# Mutating a nanobody against a Trichococcus protein kinase domain-containing protein

Our target is a protein kinase domain-containing protein from Trichococcus, possibly just one domain of it: MNLFAVTEVLNEEGISHRSISPTSLRLDWLIDGASRPVIVFDLKANRITPMSDHKYMPKQDKERLRSIVRRCKLKNVH

Our starting nanobody, numbered sequentially along the chain, is: QVQLQESGGGLVQPGGSLRLSCAASGDLSNVESMGWYRQAPGHQRELVAVKFSDGITRYTESVKGRFTISRDNARKMVYLQMNSLKPEDTAVYYCNADIFYETDGFLTYQEYWGQGTQVTVSS

Here is the predicted structure of the unmutated complex.
């Protein structure tokens, strides 16, 4: 996945994120009133890797992650 | 684990047709999408067609109306019917699959790629 495309989608969705390397983003989610790291987007491997707090994400928010990957895929074509 | 193998590429005259096939093996029950990408020399790999698990399809603008993606779930096959081929369609075509895995509340995402099949459109 392209960093610009992923960052653009995350900004449009209002999702907190930070670069943790040139090829990886960490996403933070509000869980029980606290901002918690939940996933890493590995742009080199085109993979989402869950962090431990990911387990506590509501099911609706996990479905939102699926939609975000779909949008990133469609933006990354060109 | 999923493995993808393309076939059906070859040399064809402008205006001709080809049907690409992608044979998939492994567990496809969790596939989010399957699709076709292409890469011409000196260009980045680009999406050609994609079919999502909910049936939604999308095509890059240059192939709309000429190319059709389809799936045969019983045979674990994905097809790309390419009609009215143009020299600009010359590329290596790759099959792609996206899979989400969910285990014990953890969601992961993985892409899989085939090795590619050459399509050449020339008189």
């Amino acid at each position: 996945m392209n960093l610009f495309a992923v960052t653009e989608v995350l900004n449009e969705e209002g999702i907190s994120h930070r670069s943790i390397s040139p090829t990886s983003l960490r996403l933070d989610w509000l869980i029980d009133g606290a901002s918690r790291p939940v996933i890493v987007f590995d742009l080199k491997a085109n993979r989402i890797t869950p962090m431990s707090d990911h387990k506590y994400m509501p099911k609706q928010d996990k479905e939102r992650l699926r939609s975000i990957v779909r949008r990133c895929k469609l933006k990354n074509v060109h | 684990q999923v493995q993808l193998q393309e076939s059906g590429g070859g040399l064809v005259q402008p205006g001709g047709s080809l049907r690409l096939s992608c044979a998939a093996s492994g567990d496809l029950s969790n596939v989010e999408s399957m699709g076709w990408y292409r890469q011409a020399p000196g260009h980045q790999r680009e999406l050609v067609a994609v079919k999502f698990s909910d049936g939604i399809t999308r095509y890059t603008e240059s192939v709309k109306g000429r190319f059709t993606i389809s799936r045969d779930n019983a045979r674990k096959m994905v097809y790309l019917q390419m009609n009215s081929l143009k020299p600009e369609d010359t590329a290596v075509y790759y099959c792609n699959a996206d899979i989400f895995y969910e285990t014990d509340g953890f969601l992961t995402y993985q892409e899989y790629w085939g090795q590619g099949t050459q399509v050449t459109v020339s008189s």

Every structure and binding effect we discuss comes from computation, and none is measured.

## Step 1: L107K and Q110D

We begin in CDR3 with L107K and Q110D, which are expected to reduce affinity sharply. L107 rests against the target's H54 and R66, while Q110 grazes its N46 and R47. The variant yields no reliable pose, but lysine beside arginine may be repelled. The starting design remains our reference.

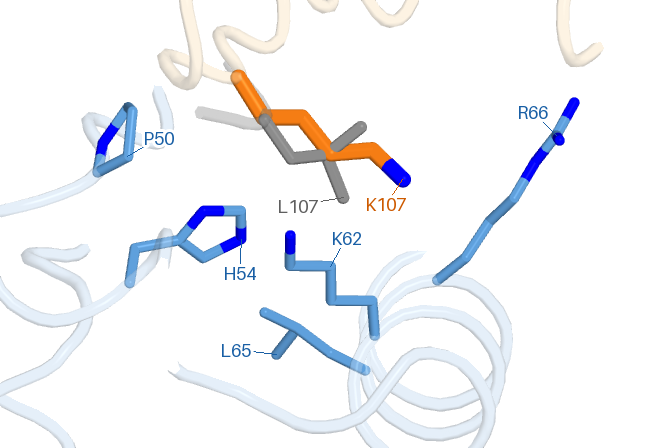
L107K near target H54 and R66, with the old side chain gray, the new one orange and target residues blue. Throughout, dashed lines are the polar contacts of just the one model drawn; the text goes by what most predictions agree on, which may be fewer bonds.

## Step 2: N96Y and F100Y

Two CDR3 tyrosines, N96Y and F100Y, are predicted to be severely damaging. In the reference, N96 hydrogen-bonds to the target's K73, and F100 lies against its R66 and V69. The model cannot place the variant with confidence, so crowding by the larger side chains is only a guess.

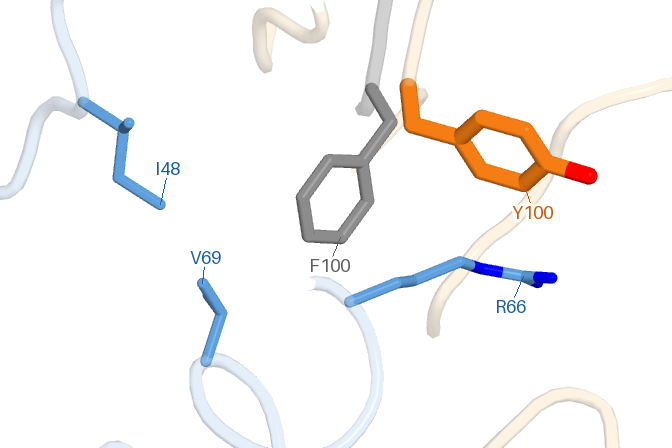
F100Y with target I48, R66 and V69.

## Step 3: F100Y and D104Y

Pair F100Y with D104Y, also in CDR3, and the design is inferior by the score. Y100 keeps the target's R66 but loses V69, and binder T108 leaves target P50. D104 only brushes the target's K55, and Y104 finds no lasting partner, so the loop apparently trades away nonpolar contact for nothing.

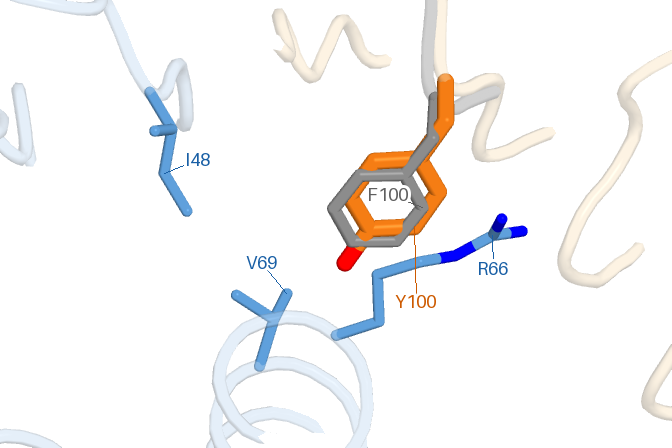
F100Y beside target I48, R66 and V69.

## Step 4: S33A and R58K

S33A in CDR1 with R58K in CDR2 is predicted to be tolerated, with essentially no change. Alanine gives up serine's hydrogen bond to the target's K73, while lysine leans on target L74 as arginine does. That bond seems dispensable. We keep the reference.

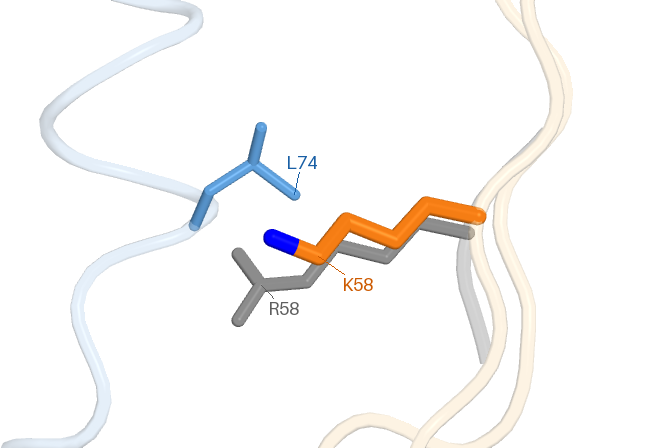
R58K next to target L74.

## Step 5: N30I and E111Q

N30I in CDR1 and E111Q in CDR3 are expected to enhance affinity. I30 just reaches the target's R66, where asparagine has no steady contact. Q111 keeps glutamate's packing against target N46 and now bonds to it backbone to backbone. Next door, binder Q110 gains hydrogen bonds to target R47 and the A45 backbone.

Better pairing along this target strand plausibly outweighs two lost contacts, binder L47 with target V77 and binder L107 with target R66. Both mutations enter the reference.

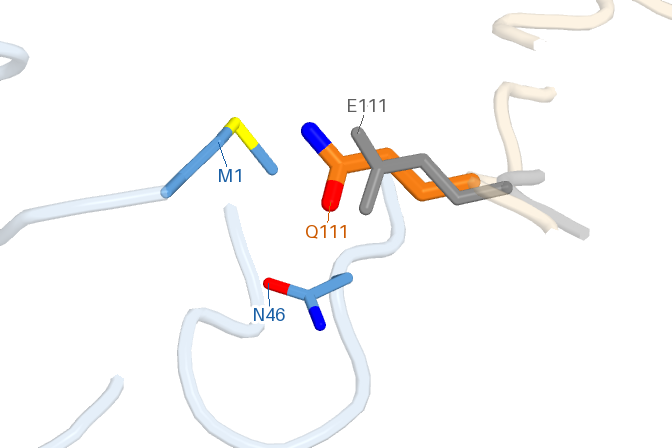
E111Q with target M1 and N46.

## Step 6: F100Y and T108V

Within CDR3, F100Y plus T108V is expected to hurt badly. Y100 keeps the target's R66 and V69, even adding a hydrogen bond to the R66 backbone. But V108 loses threonine's contact with target P50, and binder F106 slips off target S52 and K55. A new bond apparently cannot compensate for a loosened loop.

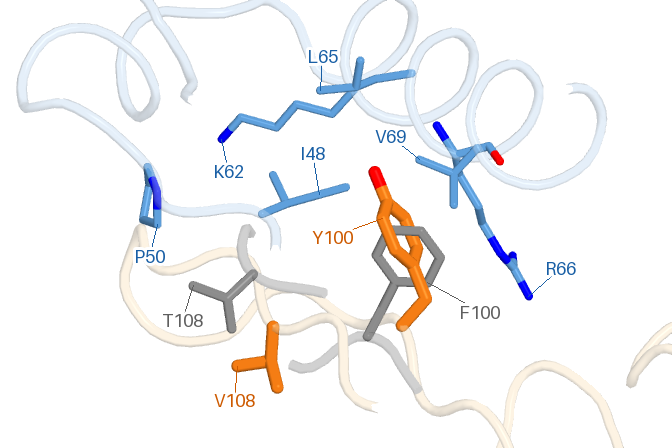
F100Y and T108V among target P50, R66 and V69.

## Step 7: D98Y and Y109R

The CDR3 mutations D98Y and Y109R are predicted to be highly damaging, and no trustworthy pose emerges. Consider what they remove. D98 forms a salt bridge with the target's K73, while Y109 contacts its M1, N46, R47, I48 and V69 and pairs with the I48 backbone. Arginine probably suits this partly hydrophobic site poorly, though either loss could matter.

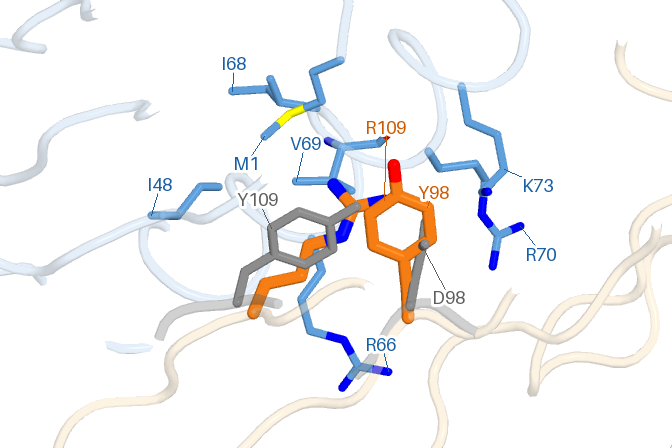
Y109R and D98Y overlaid on the reference pose, near target I48, V69 and K73.

## Step 8: F100W and G105Q

Next, F100W and G105Q enlarge two CDR3 residues and are expected to reduce affinity. Tryptophan retains the target's R66 and V69. Q105 keeps glycine's backbone bond to target K62 and adds contacts with H54 and K55. Meanwhile, the salt bridge to target R66 passes from binder E32 to E102. These contacts do not readily explain the decline.

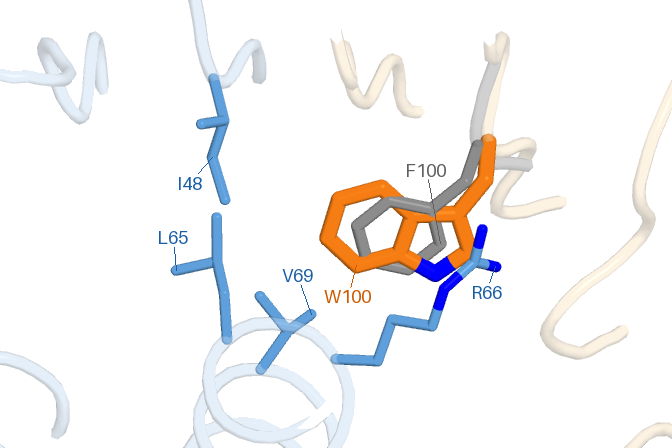
F100W with target L65, R66 and V69.

## Step 9: F100Q and F106L

Replacing two CDR3 rings through F100Q and F106L leaves the design far inferior by the score. Q100 loses the target's V69 and hardly reaches R66. L106 holds target P50, H54 and K55 but drops S52, and binder Y109 loses target M1 and R47. Broad aromatic faces likely cover these surfaces better.

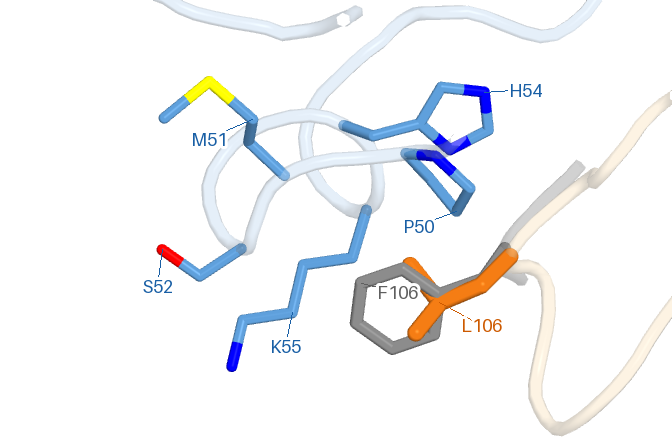
F106L beside target P50, S52, H54 and K55.

## Step 10: I56W and R58K

In CDR2, I56W with R58K is predicted to be advantageous. Where isoleucine skims the target's R70, tryptophan settles against L74. K58 spans target L74 and V77, and binder L47 regains V77, although binder T108 loosens from target P50.

Fuller burial of this hydrophobic patch is a plausible explanation. The neutral result of step 4 points toward the tryptophan without isolating it. We carry both forward.

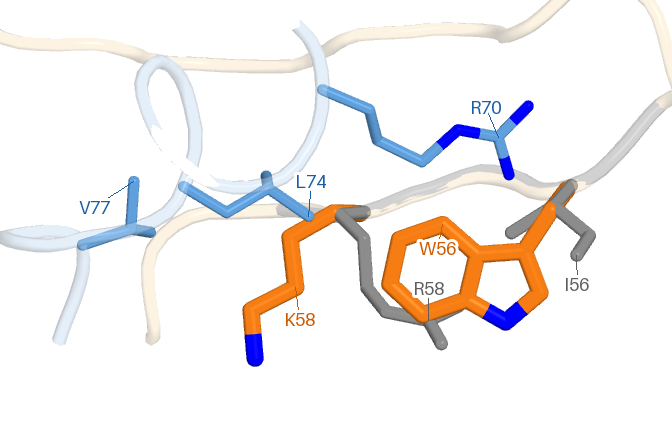
R58K and I56W with target R70, L74 and V77.

## Step 11: F106G and Q110W

Back in CDR3, F106G and Q110W are expected to hurt greatly. Glycine leaves only faint contact with the target's P50 and H54, and binder G105 and L107 lose target K62. W110 still lies against target R47 but lacks glutamine's bonds to the A45 and N46 backbone. Both stretches of the loop seem to lose their grip.

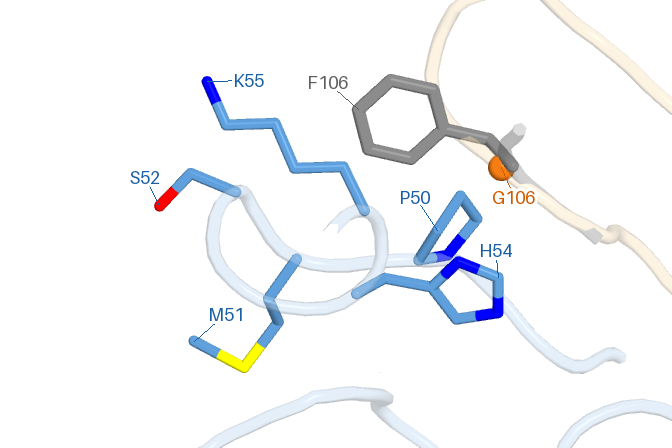
F106G near target P50, S52, H54 and K55.

## Step 12: S33H and K58V

With S33H in CDR1 and K58V in CDR2, affinity is expected to fall steeply, and the pose is uncertain. Histidine may crowd the target's K73, which serine now only grazes. Valine may be too short to cover target L74 and V77 as lysine does.

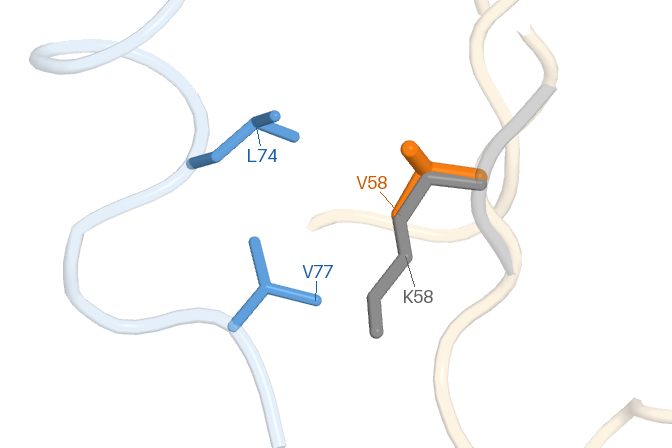
K58V overlaid on the reference pose, with target L74 and V77.

## Step 13: F100R and F106H

F100R and F106H in CDR3 are predicted to be very damaging. We have no dependable pose to inspect. Both mutations make a nonpolar contact residue more polar, and arginine would bring positive charge toward the target's R66.

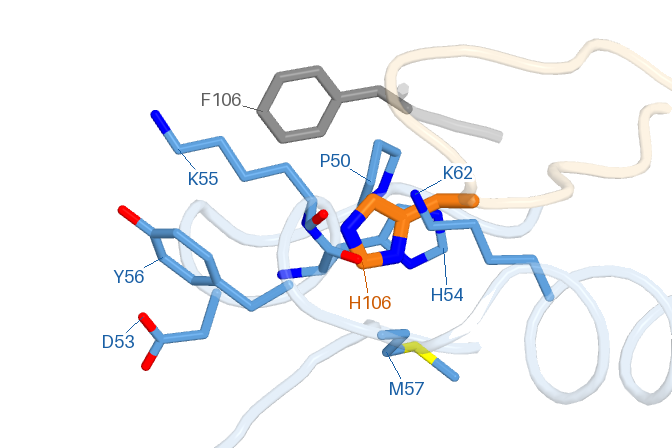
F106H overlaid on the reference pose, near target P50, H54 and K55.

## Step 14: S33N and D98V

Combining S33N in CDR1 with D98V in CDR3 is far inferior by the score, with no convincing pose. Both original residues face the target's K73. Valine cannot replace aspartate's salt bridge, so that lysine may be left without a countercharge.

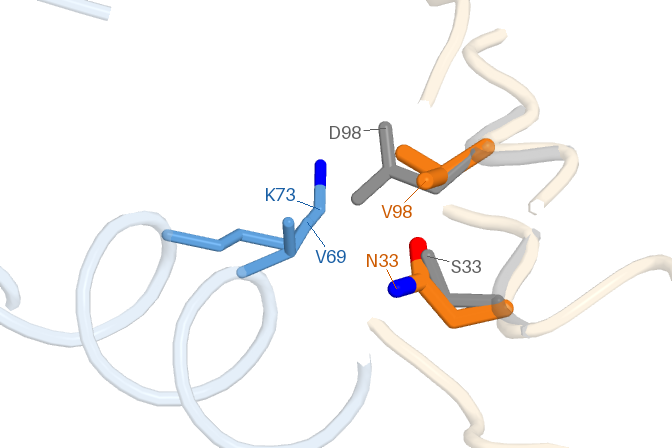
D98V and S33N overlaid on the reference pose, with target V69 and K73.

## Step 15: F100L and G105Q

The CDR3 pair F100L and G105Q is expected to reduce affinity greatly, and its placement is unresolved. Leucine may cover the target's R66 and V69 less well than phenylalanine. Since Q105 still allows a pose in step 8, it is unlikely to be the whole explanation.

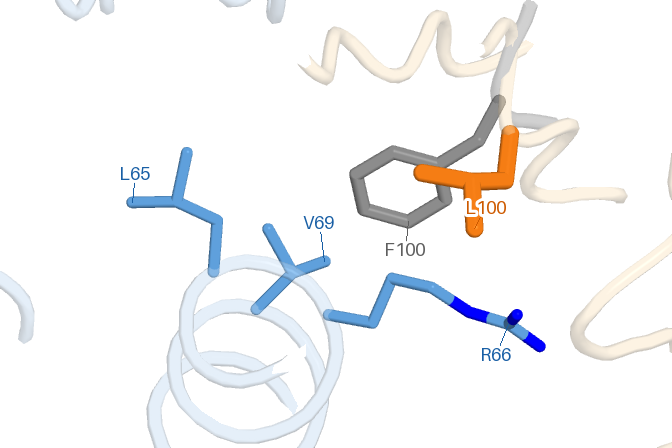
F100L overlaid on the reference pose, with target L65, R66 and V69.

## Step 16: E32N and S33N

Two CDR1 asparagines, E32N and S33N, are expected to hurt severely. E32's salt bridges to the target's R66 and R70 disappear. The nanobody adopts a different pose, with both asparagines hydrogen-bonding to target S52, which suggests that the acid helps orient it.

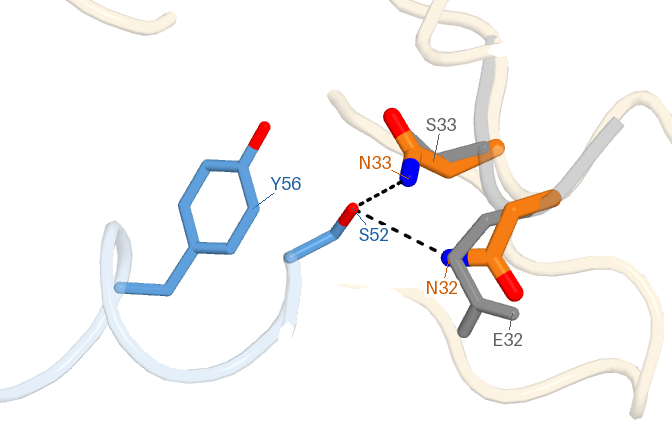
E32N and S33N near target S52 and Y56, with the old binder overlaid on the new pose.

## Step 17: D54W and F106E

D54W in CDR2 and F106E in CDR3 are predicted to be strongly damaging. One removes a salt bridge to the target's R70, and the other puts a charge where a ring covers target P50 and H54. No credible pose results, and we cannot separate their effects.

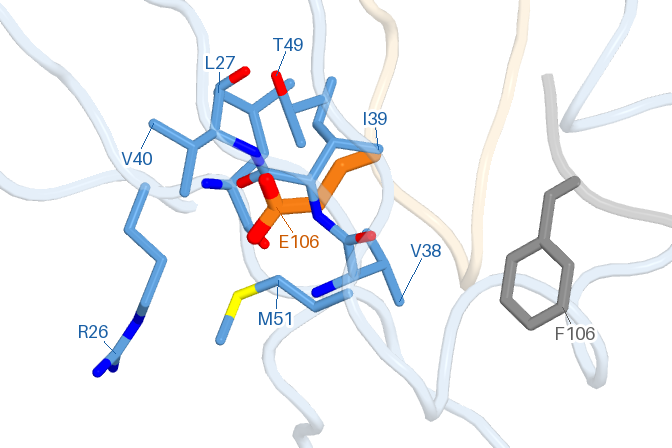
F106E overlaid on the reference pose, with target V38, T49 and M51.

## Step 18: S33A and T108S

S33A in CDR1 and T108S in CDR3 together are expected to help. Alanine, like serine, only grazes the target's K73, but S108 sits against target P50, which threonine now scarcely reaches. Binder V50, S53 and F100 gain contacts with target K73, R66 and L65, respectively. Smaller side chains may let the surfaces settle closer, and this becomes our reference.

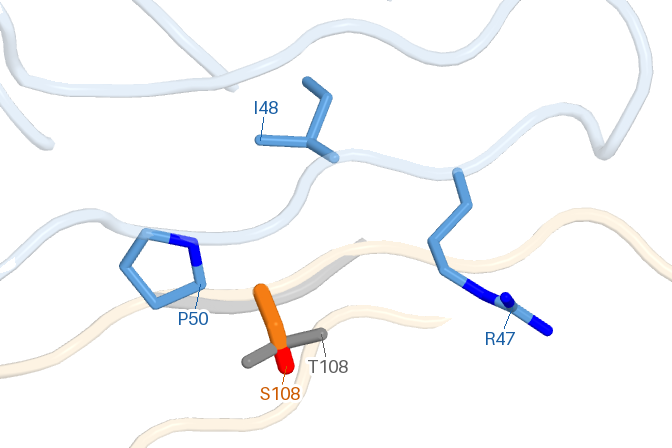
T108S with target R47, I48 and P50.

## Step 19: G105K and S108W

G105K and S108W, both in CDR3, are inferior by the score. W108 keeps the target's P50, while K105 swaps glycine's backbone bond with target K62 for one with H54 and lies against K55. Binder S53 loses its bond to target R66, and binder F100 leaves target L65. The added bulk may shift the nanobody along that helix.

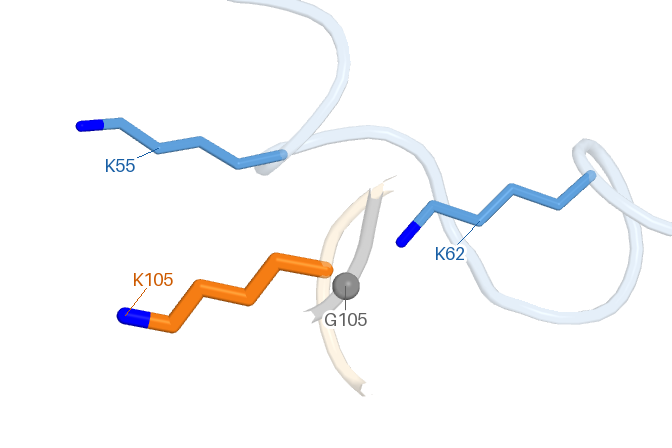
G105K beside target K55 and K62.

## What the predictions favor

The best design comes from step 18 and carries N30I, S33A, I56W, R58K, T108S and E111Q. It is far superior to the start by the score, with a confidently modelled interface.

Its sequence is: QVQLQESGGGLVQPGGSLRLSCAASGDLSIVEAMGWYRQAPGHQRELVAVKFSDGWTKYTESVKGRFTISRDNARKMVYLQMNSLKPEDTAVYYCNADIFYETDGFLSYQQYWGQGTQVTVSS

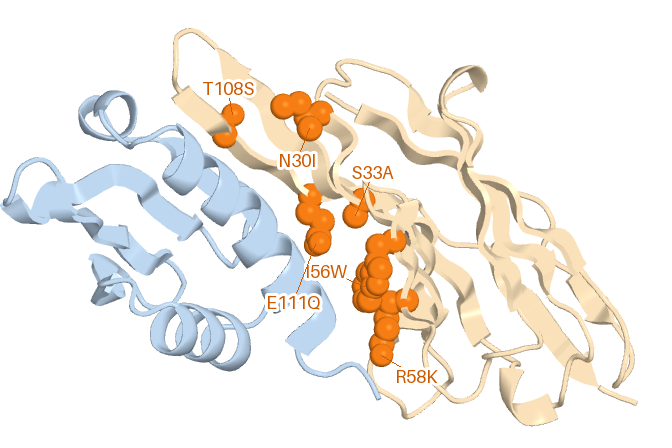
The final complex, with the target pale blue, the binder pale orange and side chains that differ from the start as orange spheres.

Because the mutations come in pairs, individual preferences remain inferences. The predictions favor acids facing the target's basic helix: binder E32 for target R66 and R70, D54 for R70, and D98, supported by N96, for K73. Just beyond, binder W56 and K58 supply a broad ring and a long side chain to cover the patch formed by target L74 and V77.

In CDR3, they favor phenylalanine at 100 and 106, leucine at 107 and tyrosine at 109, over the target's nonpolar surfaces around P50, L65 and V69. Glutamines at binder 110 and 111 provide hydrogen bonds along target A45 to R47.

Binder positions 33, 105 and 108 appear best kept small. Avoid adding bulk there, removing the acids, or replacing the CDR3 aromatics, even with similar rings.